# Fitting a helical minibinder to the protease Prp

The target is Prp, a ribosomal processing cysteine protease from Alicyclobacillus. The chain shown may be one domain of the protein.

Target sequence: MIRFTVCQSGDNILEFTVTGHSGYGEAGTDIVCAGVSALVYNAVNSCEALLGIELDASDTKDRLYCQVPRAYRSDANVQLLLHSLQFGIEQMAESYPKHVKVKYRQEME

The binding site is mostly helical, mixing small and hydrophobic residues with polar ones. The binder is a 90-residue miniprotein that meets it with three helices.

Starting design: SFFSPKEEAFLELLTKFQEKQLELIESAGDKEKIEKIKKEMQEILKEMAKLLEEIYEENGGDGKKLFKLLKMMFKLAMGEVIKKLKKKNS

Structure prediction before any mutation:
């Protein structure tokens, strides 16, 4: 099971995590692990290549993590790219409902 | 060619997807245009998902190989979009 968790403040995505992306071995799981990971890499790389904005990201076997630096958290273009990522992962969840779950959390601050 | 026919088709769709991301940025503030672009991106992603299953099987059902291939394809597609952007501005 791939879990994509998004932490938001209003409509602004502040950070997200992916867990279960190292669970290879089954066809549906393998495709989703690879697809979700690649979409995350694309979003991070797109922010740098198109906007010149480097997101704080890390990739470990247990966790893909990304946060938006405070200076850019309400940047309209960063948010357009991150919502594009969220939309792409939601499409993966529709195609593979047994393998992908999306969860949203609101920032308490 | 370096890529199989399905991999070539996937790379072509991925390039269109990244072009749509650029259009999205260029359309900031135009809600109607943004919504149209998002719908186009949704259709591209659906086609890419179908090809991804076929590519997975072509590569022997290896998810780690698939991820490495996808990372390379995303970089190639972004490079093409940037190259077209620079040519347009010169």
């Amino acid at each position: 099971m791939i879990r994509f968790t998004v932490c938001q403040s209003g409509d602004n995505i502040l950070e997200f995590t992916v867990t279960g992306h190292s669970g290879y071995g089954e066809a549906g799981t393998d495709i989703v692990c690879a697809g979700v990971s690649a979409l995350v890499y694309n979003a991070v790389n797109s922010c740098e290549a198109l906007l010149g904005i480097e997101l704080d990201a890390s990739d470990t076997k247990d966790r893909l993590y990304c946060q938006v630096p405070r200076a850019y958290r309400s940047d309209a273009n960063v948010q357009l790219l991150l919502h594009s990522l969220q939309f792409g992962i939601e499409q993966m969840a529709e195609s593979y409902p047994k393998h992908v779950k999306v969860k949203y959390r609101q920032e308490m601050e | 060619s370096f890529f199989s026919p399905k991999e070539e088709a996937f790379l072509e769709l991925l390039t269109k997807f990244q072009e749509k991301q650029l259009e999205l940025i260029e359309s900031a503030g135009d809600k109607e245009k943004i919504e149209k672009i998002k719908k186009e991106m949704q259709e591209i992603l659906k086609e890419m998902a179908k090809l991804l299953e076929e590519i997975y099987e072509e590569n022997g059902g290896d998810g780690k190989k698939l991820f490495k291939l996808l990372k390379m394809m995303f970089k190639l597609a972004m490079g093409e979009v940037i190259k077209k952007l620079k040519k347009k501005n010169s």

All structures and binding effects here are computed, and none has been measured. Each variant adds substitutions to the best design so far and is compared with it. Substituted residues always belong to the binder.

## Along the three binder helices

The first variant is Q42→R + G63→Y + F67→Y. Q42 touches the target's F87 and hydrogen-bonds to Q91, the backbone of G63 bonds to target D30, and F67 lies against target A34, S37 and Y41. The variant comes out far behind in the prediction, with no reliable binding arrangement. A ring in place of glycine may crowd the target, but the three effects cannot be separated.

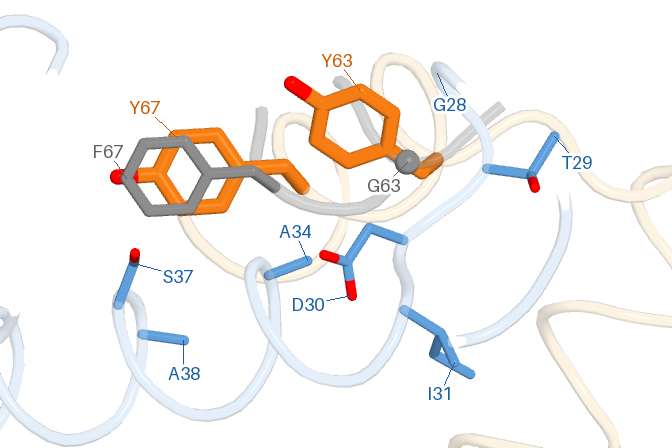
F67→Y and G63→Y near target D30, I31, A34 and S37, with old side chains gray, new ones orange and target residues blue. Here and below, any dashes link polar atoms that lie close in one sampled model; the text follows the consensus of the predictions, so the two can differ.

Next is I25→V + L45→R + L66→D. I25 sits among the target's L50, L51, N77 and L81, L45 grazes target L39, G88 and Q91, and L66 rests on target I31 and A34. Computed binding goes down sharply, and the binder's placement becomes uncertain. Two charges in largely hydrophobic surroundings are a plausible cause, since burying a charge strips it of water.

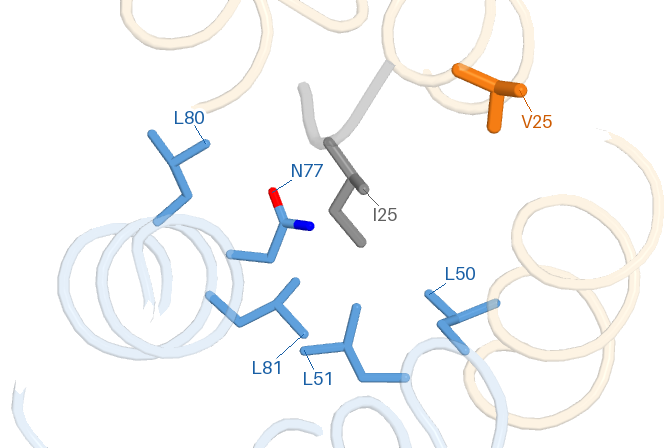
I25→V, overlaid on the earlier design's pose, with target L50, L51, N77 and L81.

I25→S + L70→H + K71→W changes the same isoleucine, along with L70, which covers target A34 and A38, and K71, which lies on target Y41. This is predicted to be severely damaging, again without a dependable pose. Polar replacements probably serve the two hydrophobic patches poorly. The starting design remains the best so far.

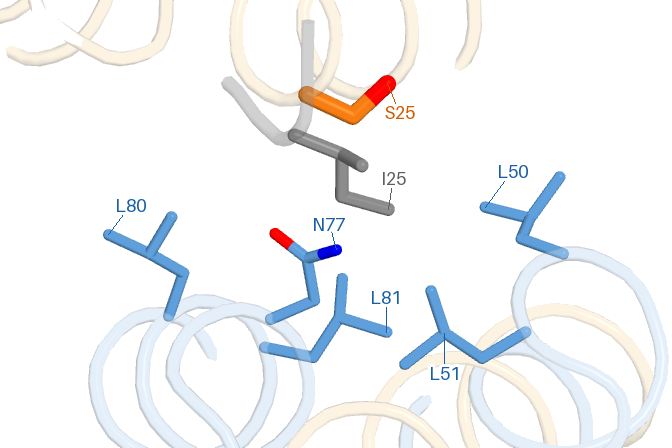
I25→S, overlaid on the earlier design's pose, among target L50, L51, N77 and L81.

In E40→Q + L45→F + A49→M, neither E40 nor A49 has a lasting partner on the target, and L45 only brushes L39, G88 and Q91. The modelled interface improves, and all three substitutions are carried forward. F45 now meets the target's G35, L39 and M92, while M49 reaches its I31, G35, M92 and Y96. Q40 stays out of contact. Glycine has no side chain, so the larger hydrophobic residues likely fill space over target G35, though neither is tested alone.

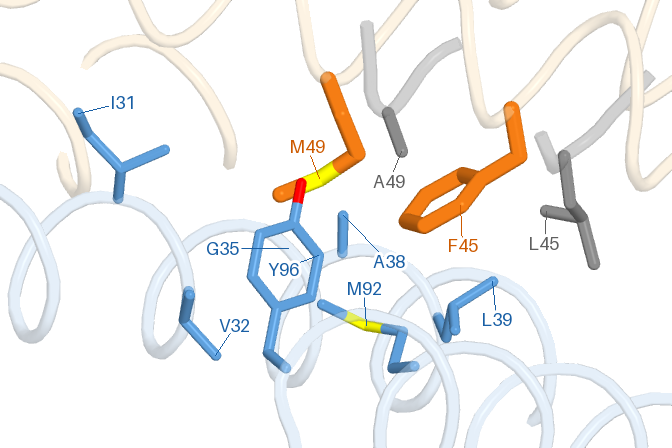
L45→F and A49→M around target I31, G35, L39, M92 and Y96.

F17→Y + I34→M + Y56→P involves one residue now touching target L39 and N42, and a second touching L80. The third, Y56, covers target A27, D30 and I31 and hydrogen-bonds to D30. Computed binding falls steeply. Y17 makes only glancing contact, M34 keeps its partner, and P56 retains just I31. Proline cannot supply the tyrosine's hydrogen bond and tends to disrupt helices, making it the likeliest cause.

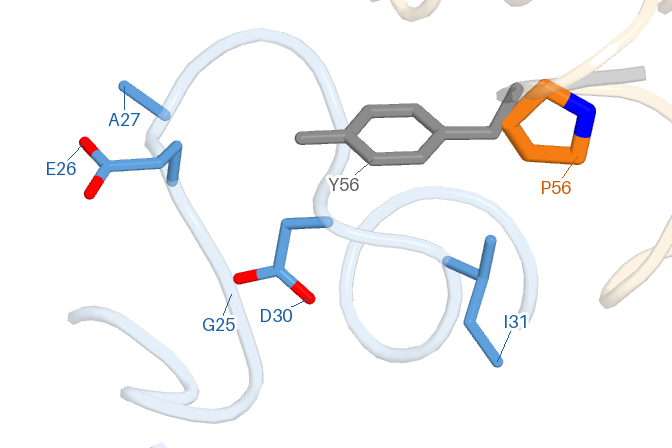
Y56→P beside target A27, D30 and I31.

## Helix 3 and its neighbours

In the best design so far, F67 contacts the target's Y24, C33 and A34, and M78 contacts its S46 and A49. F67→A + M78→L comes out ahead in the prediction and becomes the new best design so far. A67 keeps only Y24, and L78 lies against target N45 and A49. Nearby, binder F74 gains contact with target Y41 and a backbone hydrogen bond with N45, while binder V81 reaches target A49. Removing bulk may let helix 3 settle more closely, although the credit belongs to the pair.

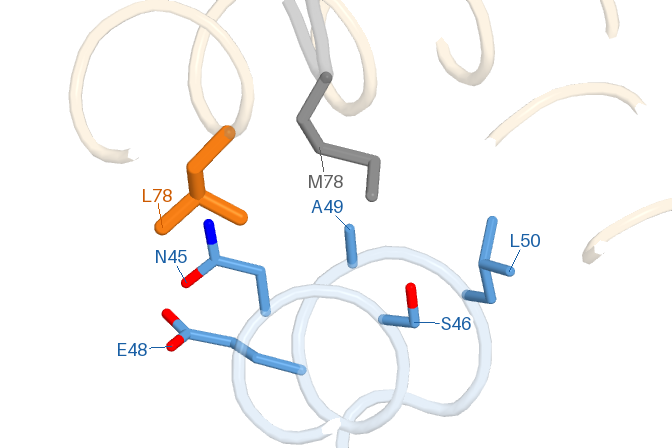
M78→L near target N45, S46 and A49.

L52→M + F74→M replaces a leucine on target A34 and the ring that spans target A38, Y41 and N42 and has the backbone bond with N45. The pair is predicted to be deleterious. Both methionines keep the side-chain partners, but the N45 bond disappears. Binder K71 also loses target Y41 and its salt bridge to target D59. A rigid ring may brace this stretch better than a flexible chain.

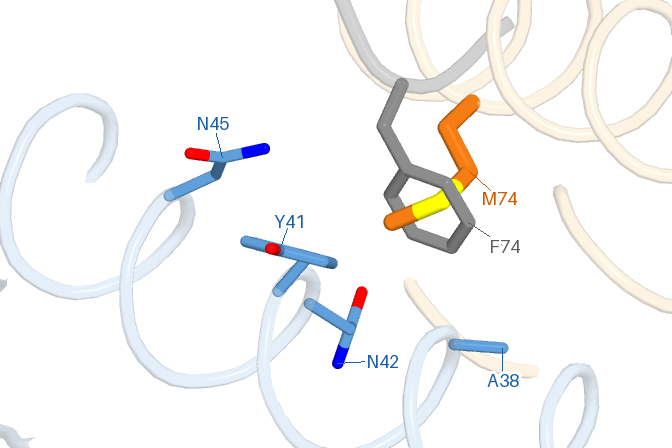
F74→M facing target A38, Y41, N42 and N45.

I34→V + F45→Y + I82→M alters the residues on target L80, on the G35, L39 and M92 patch, and on A49, respectively. The modelled interface deteriorates. Y45 hydrogen-bonds to the backbone of target G35 and M82 adds target L50, but V34 hardly reaches L80, and binder F17, L52 and F74 each lose an interaction. A new hydrogen bond need not be a net gain, because both partners must first give up water.

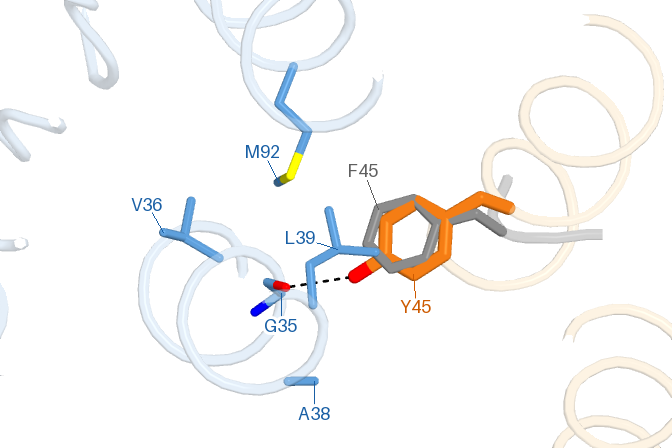
F45→Y beside target G35, L39 and M92.

K38 leans on the target's F87, whereas L69 has no consistent target contact. With K38→L + L69→R, computed binding drops heavily. L38 keeps F87 and adds target S84, and R69 remains off the interface. Yet binder K71 loses its salt bridge and F74 its hold on target Y41 and N45. The local contacts do not explain this, though arginine may disturb the binder's own packing.

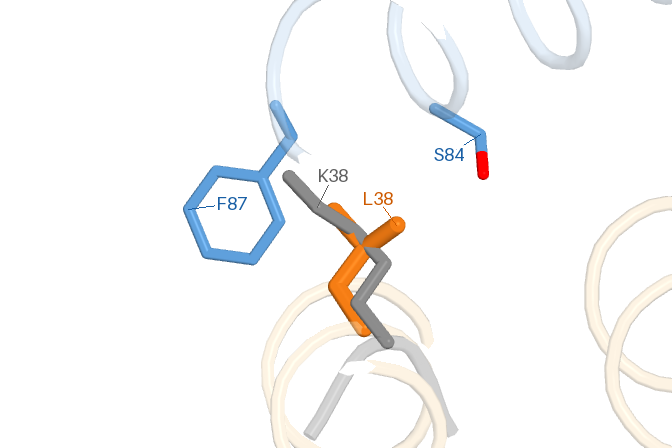
K38→L next to target S84 and F87.

## The two ends of the interface

I25→L + Q42→K changes the isoleucine on target L50, L51 and L81 and the glutamine on target F87 and Q91. The prediction puts this variant far behind. L25 adds target N77 and K42 hydrogen-bonds to Q91, while binder F17, L52 and K64 lose contacts. Leucine branches differently from isoleucine and may shift the binder, so a similar chemistry does not ensure a similar fit.

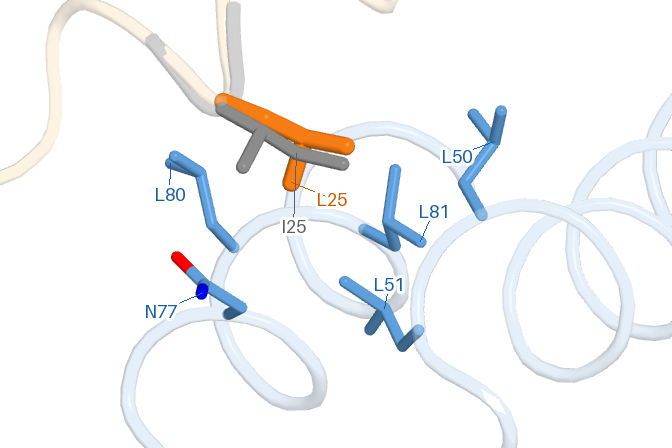
I25→L among target L50, L51, N77 and L81.

In L66→M + L85→T, the original leucines rest on target A34 and L50, respectively. The result is predicted to be strongly deleterious. M66 only skims A34, and T85 has no stable partner. The salt bridge to target D59 and the bond with target N45 also go, suggesting that helix 3 loosens when its supports at both ends change.

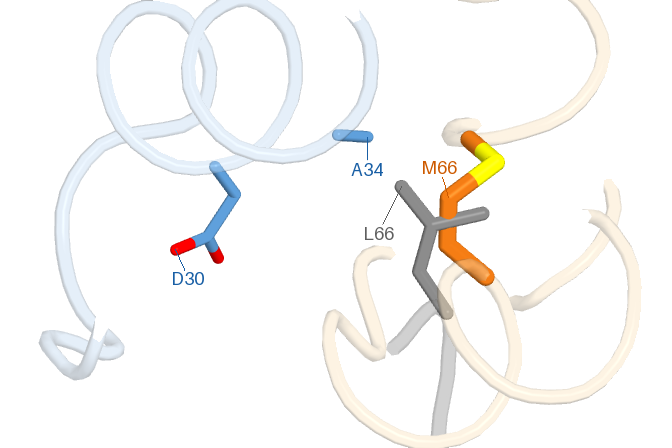
L66→M near target D30 and A34.

A28, in a binder loop, lightly touches target N77 and L80, and E53 lies against target I31. A28→G + E53→R is predicted to be neutral and is not carried forward. G28 loses the faint contacts, and R53 still touches I31. Tolerance of the reversed charge suggests that position 53 contributes mainly through its hydrocarbon stem.

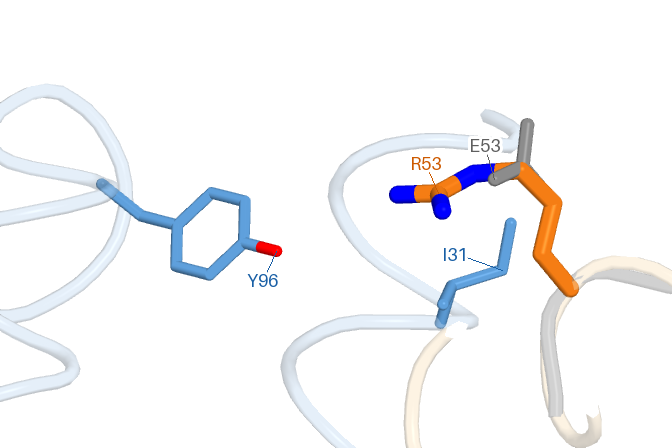
E53→R near target I31 and Y96.

## Around the target's Y41, N42 and N45

Q42→K + F74→M combines two substitutions seen earlier, at the glutamine on target F87 and Q91 and the ring over target A38, Y41 and N42. The modelled interface deteriorates greatly. K42 bonds to Q91, but the N45 bond, both contacts of binder K71 and the contact of binder V81 vanish. These same losses accompanied M74 before, which points toward the missing ring.

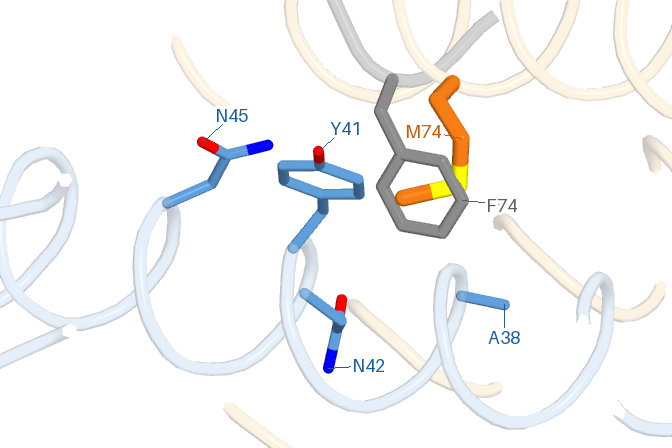
F74→M with target A38, Y41, N42 and N45.

Y56→L + K71→M + F74→H replaces the tyrosine bonded to target D30, the lysine on target Y41 and D59, and that same ring. Computed binding goes down by a wide margin. L56 keeps only target I31, and M71 disengages. H74 touches target N42 and hydrogen-bonds to N45 but leaves A38 and Y41. One polar bond probably cannot repay the lost aromatic surface, hydrogen bond and salt bridge.

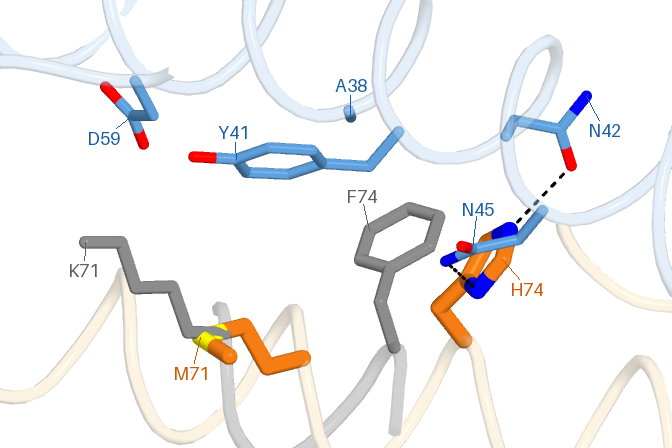
F74→H and K71→M near target A38, Y41, N42, N45 and D59.

Next comes Q21→M + F45→I + L78→I. Q21 hydrogen-bonds to target N42 and S46 and touches L81, F45 covers target G35, L39 and M92, and L78 meets target N45 and A49. This is predicted to be damaging. M21 touches target A43, S46 and L81 without either bond. I45 keeps L39 and gains G88 but gives up G35 and M92, and I78 keeps only N45. Poorer filling and lost polar pairing may both contribute.

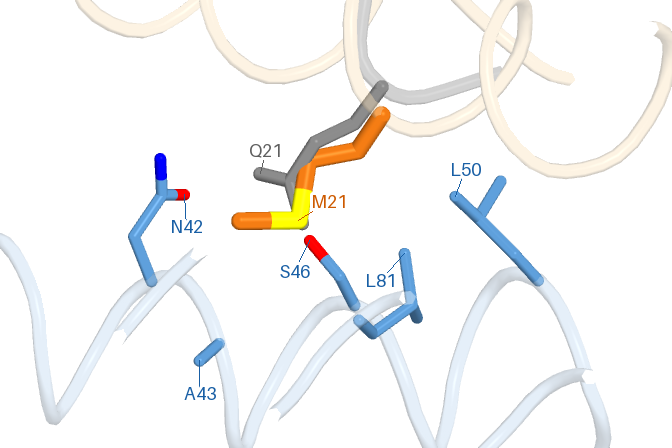
Q21→M among target N42, A43, S46 and L81.

F17→Y + A67→S + L78→E makes three residues more polar, where they touch target N42, Y24, and N45 and A49, respectively. Computed binding is essentially unchanged, and the best design so far stays. Y17 keeps N42, S67 loses Y24, and E78 keeps N45 while approaching the like-charged target E48. These positions appear forgiving, which also strengthens the suspicion that proline drove the earlier loss involving Y17.

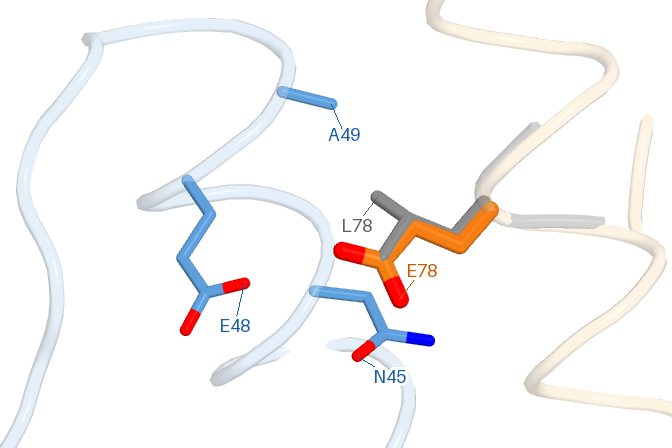
L78→E near target N45, E48 and A49.

Q21→T + Q42→K + L85→A alters the glutamine bonded to target N42 and S46, the glutamine on target F87 and Q91, and the leucine on target L50. The combination is predicted to be tolerated, without a gain, and is not kept. T21 preserves the N42 bond, K42 bonds to Q91, and A85 loses contact. Unless effects cancel here, K42 and a shorter residue 85 are acceptable, shifting suspicion for earlier losses toward L25, M74 and M66.

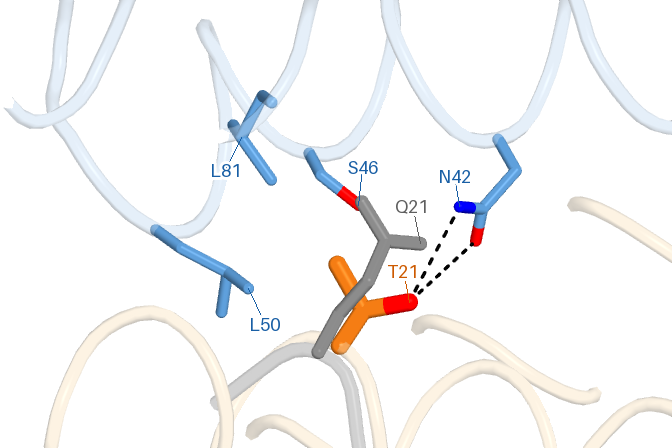
Q21→T near target N42, S46 and L81.

## The whole interface

The best design overall carries E40→Q + L45→F + A49→M + F67→A + M78→L. It comes out far ahead of the start in the prediction, with a confidently modelled interface.

Final design: SFFSPKEEAFLELLTKFQEKQLELIESAGDKEKIEKIKKQMQEIFKEMMKLLEEIYEENGGDGKKLAKLLKMMFKLALGEVIKKLKKKNS

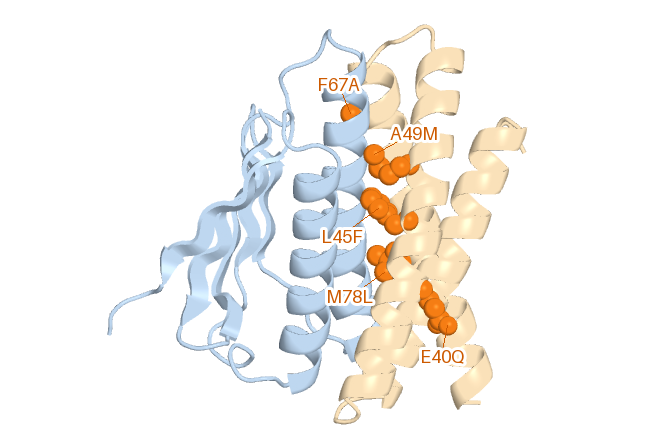
The final complex, with the target pale blue, the binder pale orange and side chains that differ from the start as orange spheres.

The predictions favor large hydrophobic side chains at binder positions 45 and 49, covering the target's G35, L39 and M92. On helix 3 they favor a small residue at 67 paired with leucine at 78, although both positions tolerate some polarity. They also favor leucines at 66 and 70 over the target's alanines, and phenylalanine at 74 beside its Y41. Binder I25 suits the target's leucine cluster, and Y56 supplies both a ring and a hydrogen bond to target D30. Binder position 21 appears to need a polar partner for target N42, while lysine at 71 complements target D59.

Since substitutions always came in groups, these preferences are inferences. The predictions argue against charges in the hydrophobic patches, proline at binder position 56, bulk at 63, and giving up the phenylalanine at 74.